The target is the ribosome-associated translation inhibitor RaiA from the Parcubacteria group.

Target sequence: MNITISAKDFDLTPSIKEYVEEKLGKLERFSKNILRIGVELDVDHSAHQGLIHRIEVWAYMPGKTLQAGLKAEHMREAIDLVYPKIERQIVDHERKTRDRQRGTRV

Starting nanobody, numbered sequentially along the chain: QVQLQESGGGLVQAGGSLRLSCAASGSLSNVEYMGWYRQAPGKQREFVAISSEYSIDYAGSVKGRFTISRDNAKNTVYLQMNSLEPEDTAVYYCNVYKDDTVYWGQGTQVTVSA

The predicted pose of the binder on its target:
Amino acid sequence: MNITISAKDFDLTPSIKEYVEEKLGKLERFSKNILRIGVELDVDHSAHQGLIHRIEVWAYMPGKTLQAGLKAEHMREAIDLVYPKIERQIVDHERKTRDRQRGTRV
Amino acid sequence: QVQLQESGGGLVQAGGSLRLSCAASGSLSNVEYMGWYRQAPGKQREFVAISSEYSIDYAGSVKGRFTISRDNAKNTVYLQMNSLEPEDTAVYYCNVYKDDTVYWGQGTQVTVSA
């Protein structure tokens, strides 16, 4: 699985990089058509006393890019919680693709 | 709104088992995922298990020993914890993701003695 990670206003440590790659690498079990996974990690400094960790994930598919993101109190939680969001989109995309193929034959 | 309450924590000797329950005060219909986290003293809250419509995932340290499940009729999420070790000592929190919001419970203490 080709996973690229960028960070803005967040210290991308080796441990966070490994956690992202381990968690999101499991997405390939839902589709063999994923060309690349893009990940952006950030901290939202706009909150007066709190830091909000933000993640965005892009799954690049032939002819379509799927995207999910969220904010969490801690970055590892953001990584955990974005996974089912992007998983759902990949599964729905694969089902839609199969249905379109069957509809063409009927 | 969803409110969550964990129960089933307690003191157990190493090698023992516990079953945690997480009761929801609202409907669990249209829940995108449900999960368990834990926090040991002086540490950041860490992932334990998560269940979605399509998959279940576990932290490597608990895989094979812990099982997440749910009973929609009872609006309840479970964590069966087997072969407990002292390193499993923590406050355990459940969570639910519904309507773009993550809901957290108040936590239940699990203590595993040597």

All structures and binding effects described here are computed, and none is measured.

## Arginine at 55

What happens when the starting nanobody, our first template, takes the swap S55R in CDR2? The candidate is predicted to bind worse. The binder's S55 hydrogen-bonds to E87 on a target helix, whereas the arginine version finds no reliable binding pose. Opposite charges can attract, but this spot may suit a short hydroxyl better than a long side chain.

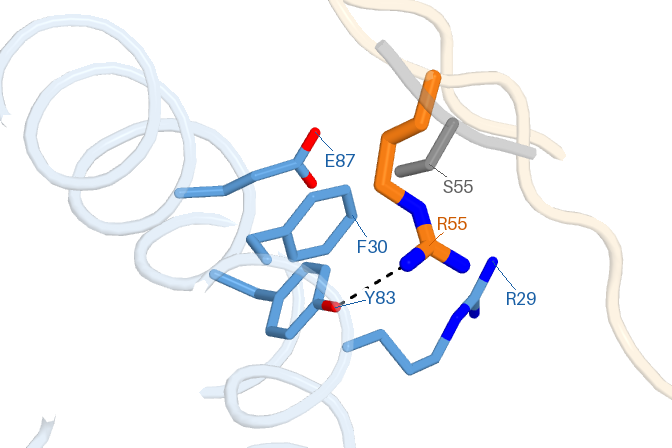
S55R near the target's R29, F30, Y83 and E87, with the old side chain in gray, the new one in orange and target residues in blue. In every panel, a dashed line is a polar contact in that particular model; the text goes by what most predictions agree on, which may be fewer bonds.

## Proline at 102

How does CDR3 respond to V102P? The swap is predicted to be harmless, though no improvement, so the template stays. Valine rests against the target's L81, while proline makes no lasting contact, and the binder's Y54 also stops packing on the target's E87. Valine's contact apparently contributes little.

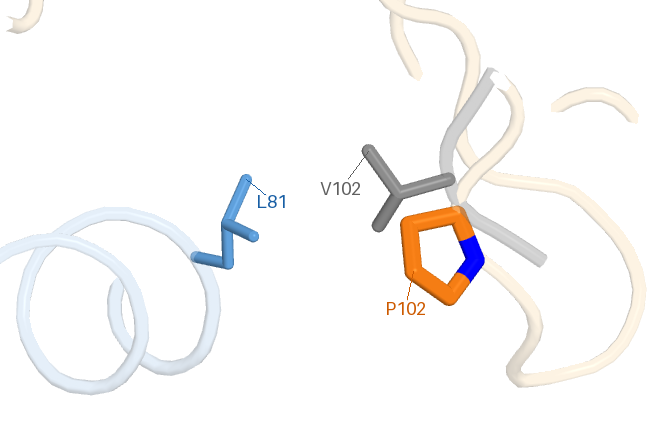
V102P beside the target's L81.

## Arginine at 52

Does S52R suit CDR2? The predicted effect is negative. The binder's S52 also hydrogen-bonds to the target's E87, and with arginine there the complex cannot be modelled with confidence. Room around this glutamate may be limited.

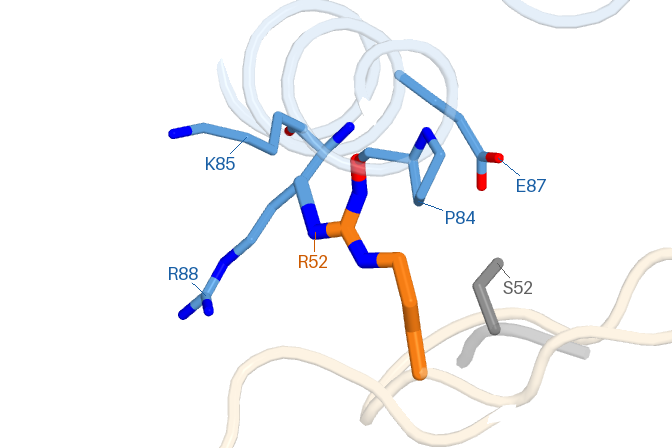
S52R with the target's P84, K85, E87 and R88.

## Leucine at 32

What does E32L do in CDR1? It is predicted to improve binding, and this candidate becomes the template. The glutamate only grazes the target's K85 and R88, despite their opposite charge, while leucine packs against R88. Arginine has a hydrocarbon stem beneath its charged tip, which plausibly gives leucine a better contact than the loosely placed acid had.

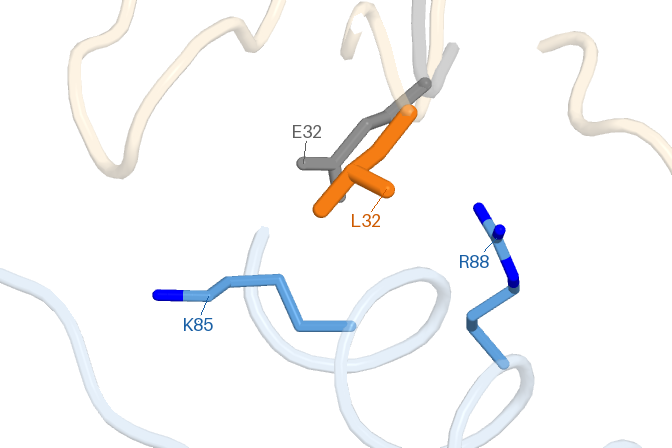
E32L next to the target's K85 and R88.

## Asparagine at 54

Can Y54N serve in CDR2? This candidate comes out behind in the prediction. Tyrosine lies against the target's E87, R88 and V91 and hydrogen-bonds to D92, but asparagine keeps only the V91 contact. It seems too short to cover this stretch of helix.

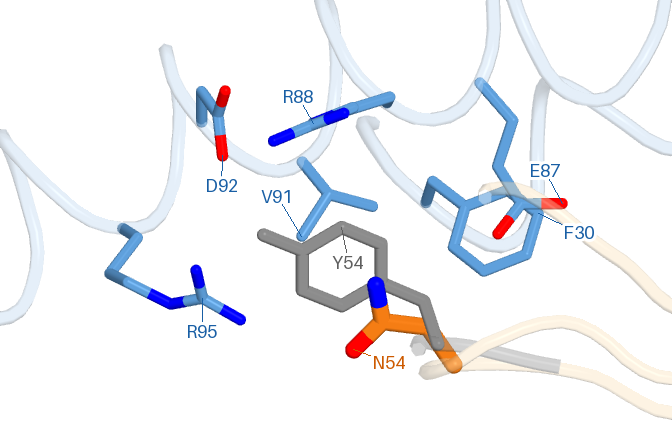
Y54N among the target's F30, E87, R88, V91, D92 and R95.

## Asparagine at 52

How much does S52N matter? It is predicted to impair binding severely. The template has a hydrogen bond from S52 to the target's E87, while the candidate has no dependable pose. Asparagine can donate hydrogen bonds too, so its greater size or different geometry is the likely difficulty.

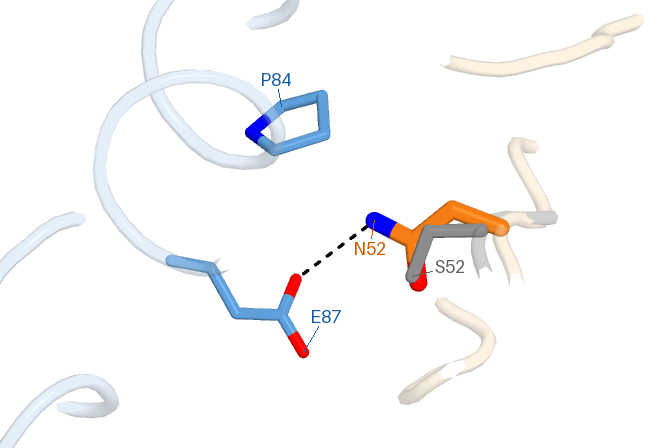
S52N near the target's P84 and E87.

## Glutamate at 54

What about placing an acid in CDR2 with Y54E? The swap is predicted to be harmful. Glutamate forms salt bridges with the target's R88 and R95 and still touches V91, but gives up tyrosine's packing on E87 and R88 and its bond to D92. Exposed salt bridges compete with water, and these apparently do not repay the loss.

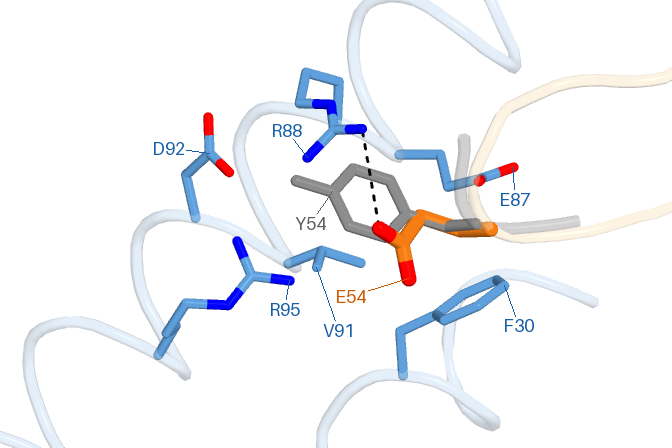
Y54E with the target's F30, E87, R88, V91, D92 and R95.

## Tryptophan at 54

Where does a larger ring, Y54W, leave the design? It falls far behind in the prediction. Tyrosine's fit along the target's E87, R88 and V91 gives way to an uncertain pose. Being aromatic seems insufficient here: tryptophan is bulkier and lacks the hydroxyl that can reach the target's D92.

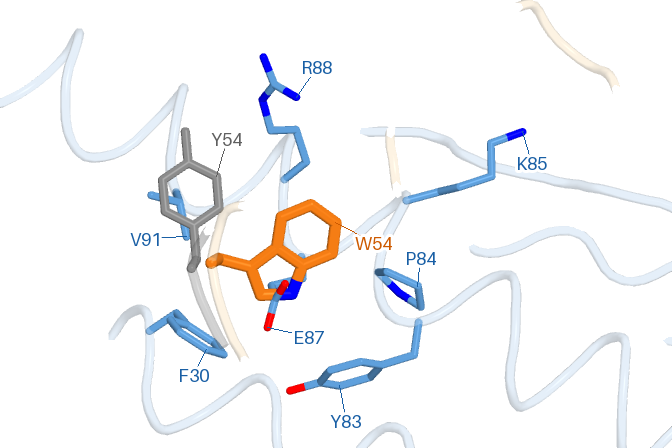
Y54W, overlaid on the template's pose, with the target's F30, Y83, P84, K85, E87, R88 and V91.

## Lysine at 55

Does S55K behave differently from arginine at this position? It too is predicted to bind worse, this time by a wide margin. Serine's bond to the target's E87 is replaced by no trustworthy arrangement. Length may again be a problem, as may the positive charge of the target's nearby R29.

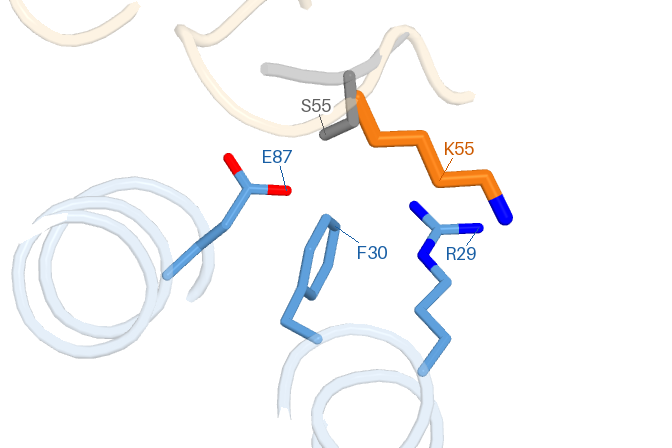
S55K, overlaid on the template's pose, near the target's R29, F30 and E87.

## Glycine at 54

What follows from removing a side chain with Y54G? The predicted effect is strongly negative, and no convincing pose emerges. Glycine cannot supply tyrosine's packing on the target's E87, R88 and V91, and it makes the loop more flexible. Either could contribute.

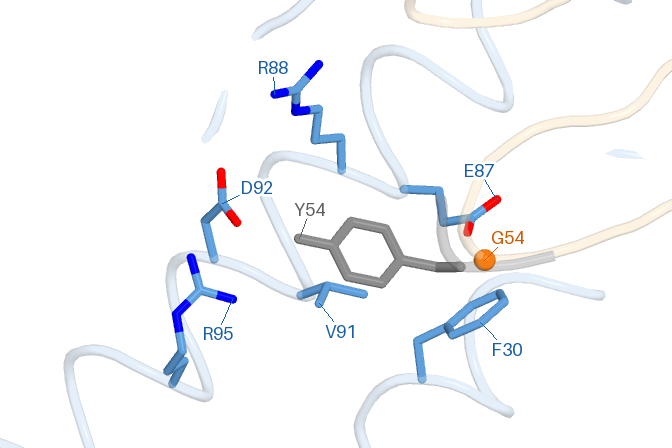
Y54G beside the target's F30, E87, R88, V91, D92 and R95.

## Arginine at 54 and isoleucine at 95

How does Y54R+N95I fare, changing CDR2 and CDR3 together? The pair is predicted to be very harmful, and the binder's placement becomes uncertain. It removes the well-packed tyrosine along with an asparagine that only brushes the target's L81. The new arginine might be repelled by the target's R88 and R95, but neither swap can be blamed alone.

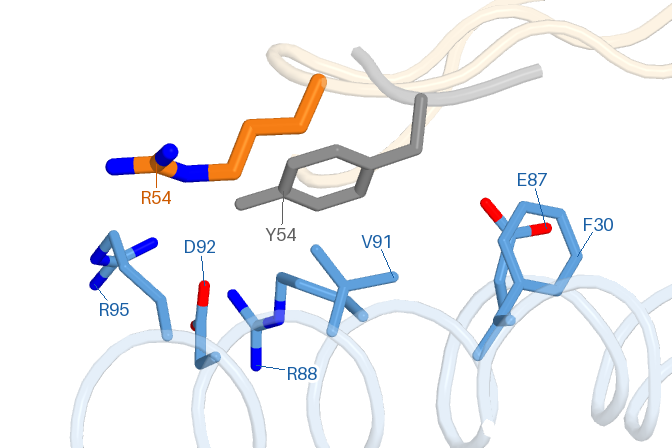
Y54R with the target's F30, E87, R88, V91, D92 and R95.

## Phenylalanine at 95

What does N95F do by itself? The candidate is predicted to bind much worse. Phenylalanine packs on the target's L81, which asparagine scarcely reaches, and the binder's Y33 gains a hydrogen bond to that residue's backbone. However, the binder's I50 leaves the target's P84, and its S52 loses the bond to E87. The added bulk appears to shift CDR2 away from more valuable contacts.

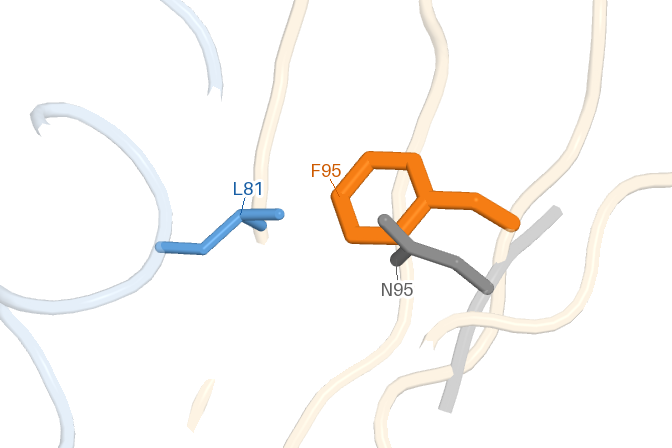
N95F beside the target's L81.

## Glycine at 57

How does CDR2 take D57G? The prediction puts this candidate far behind. The binder's aspartate forms salt bridges with the target's K23 and K26, and with glycine no reliable pose remains. That charge pairing probably helps anchor the nanobody, although extra backbone flexibility could also matter.

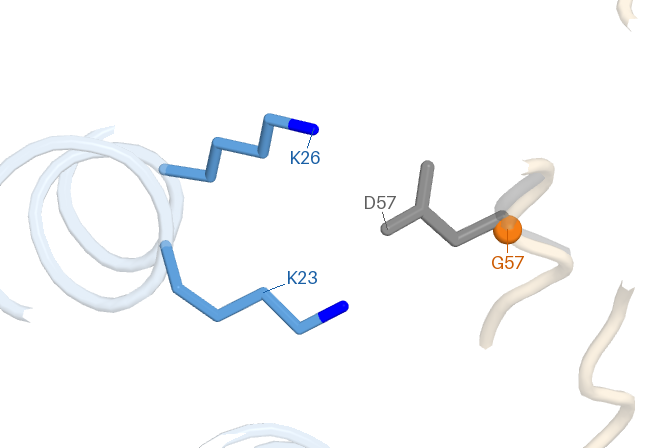
D57G, overlaid on the template's pose, near the target's K23 and K26.

## Leucine at 97 and isoleucine at 102

What comes of Y97L+V102I in CDR3? The predicted effect is positive, and both swaps join E32L in the template. Before the change, Y97 has no stable contact and V102 only skims the target's L81. Afterward, L97 packs on the target's K85, I102 on A72 and L81, and the binder's W104 on E77. Branched aliphatic side chains seem to fit this partly nonpolar surface, though the credit cannot be divided between the swaps.

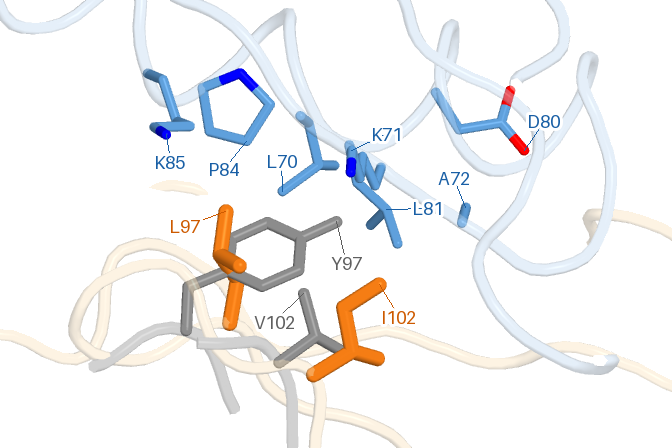
Y97L+V102I with the target's L70, K71, A72, D80, L81, P84 and K85.

## Arginine at 55 in the current template

Does S55R act differently in this background? It is again predicted to impair binding. This time the arginine has a definite position, packing on the target's F30, Y83 and E87 and forming a salt bridge with E87, but also approaching the like-charged R29. The binder's Y33 and I50 lose the target's P84, and its S52 loses the bond to E87. The new contacts appear to come at the expense of the surrounding fit.

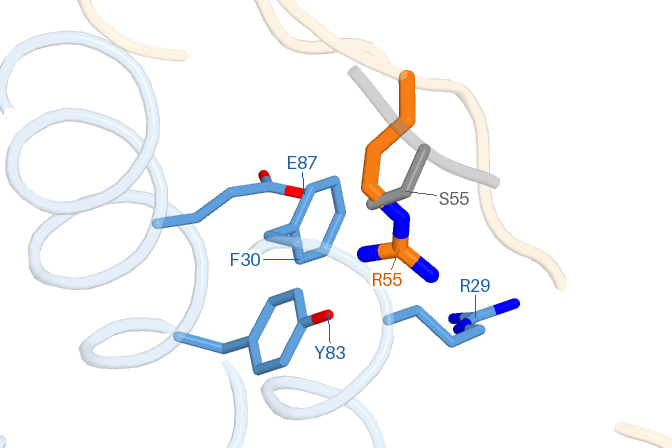
S55R among the target's R29, F30, Y83 and E87.

## Glycine at 55

What if the position shrinks instead, with S55G? The candidate is predicted to bind worse. Glycine makes no persistent contact, so serine's hydrogen bond to the target's E87 is lost. Taken with arginine and lysine, this suggests that the position needs both small size and a hydrogen-bond donor.

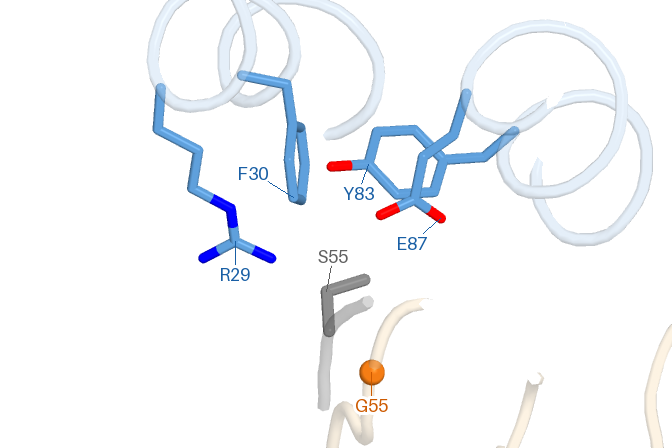
S55G near the target's R29, F30, Y83 and E87.

## Alanine at 33

What does Y33A do in CDR1? It is predicted to improve binding greatly, and the candidate becomes the template. Tyrosine packs on the target's L81 and P84, while alanine keeps only P84. Elsewhere, the binder's N30 gains a hydrogen bond to the target's R88, S52 takes over from I50 against P84, and the Y54 backbone bonds to E87. Removing the ring plausibly lets CDR1 and CDR2 settle more snugly on the helix.

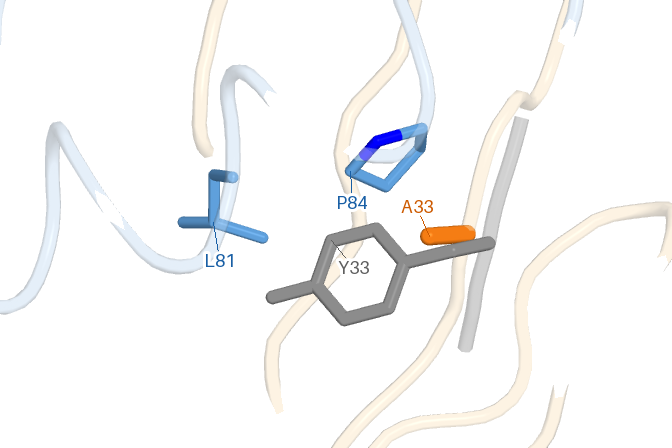
Y33A beside the target's L81 and P84.

## Isoleucine at 32 and arginine at 97

How does L32I+L97R compare? The predicted effect is sharply negative, so the template stays. Its L32 packs on the target's R88 and its L97 on L81 and K85, whereas the candidate has no credible pose. Arginine may be repelled by K85, and isoleucine's branch near the backbone may fit poorly, but the two effects cannot be separated.

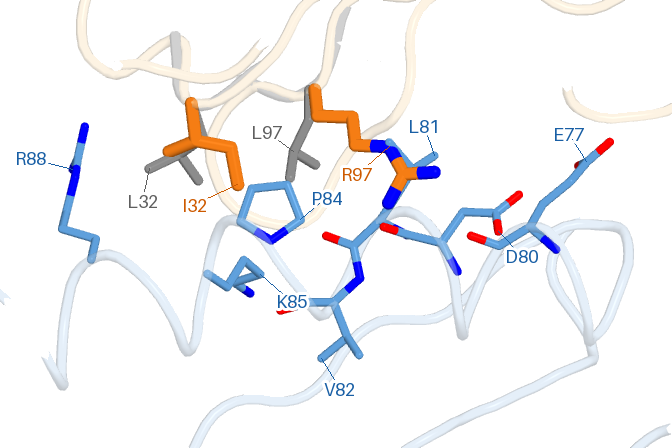
L32I+L97R, overlaid on the template's pose, with the target's E77, D80, L81, V82, P84, K85 and R88.

## What the predictions favor

The best design carries E32L+Y33A+Y97L+V102I. It is predicted to bind far better than the starting nanobody, with a confidently modelled interface.

Its sequence is: QVQLQESGGGLVQAGGSLRLSCAASGSLSNVLAMGWYRQAPGKQREFVAISSEYSIDYAGSVKGRFTISRDNAKNTVYLQMNSLEPEDTAVYYCNVLKDDTIYWGQGTQVTVSA

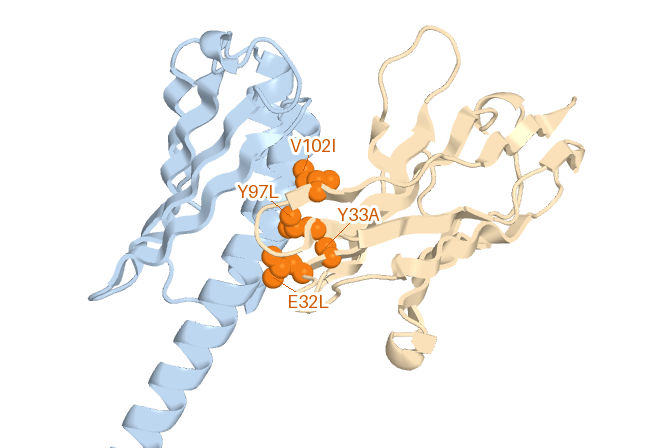
The final complex, with the target in pale blue, the binder in pale orange and side chains that differ from the start as orange spheres.

The predictions favor a close fit along the target helix running from E77 to R95. In CDR2, that means small hydroxyls at 52 and 55 for the target's E87, tyrosine at 54 lying on F30, E87 and V91, and aspartate at 57 facing K23 and K26. In CDR1, leucine at 32 covers the target's R88, and a small residue at 33 sits against P84. In CDR3, leucine at 97 and isoleucine at 102 together cover the target's A72, L81 and K85.

Other modelled contacts come from positions that were never varied, so their importance is untested. The binder's N30 and E53 engage the target's R88, its D100 pairs with K85, and its framework residues Y37, R45, F47 and W104 gather around the acidic E73, E77 and D80.

The predictions argue against enlarging 52 or 55, placing a bulky ring at 33 or 95, replacing the tyrosine at 54, and using glycine at 55 or 57. On this target, a new salt bridge or hydrophobic contact appears worthwhile only if the binder keeps its fit around P84 and E87.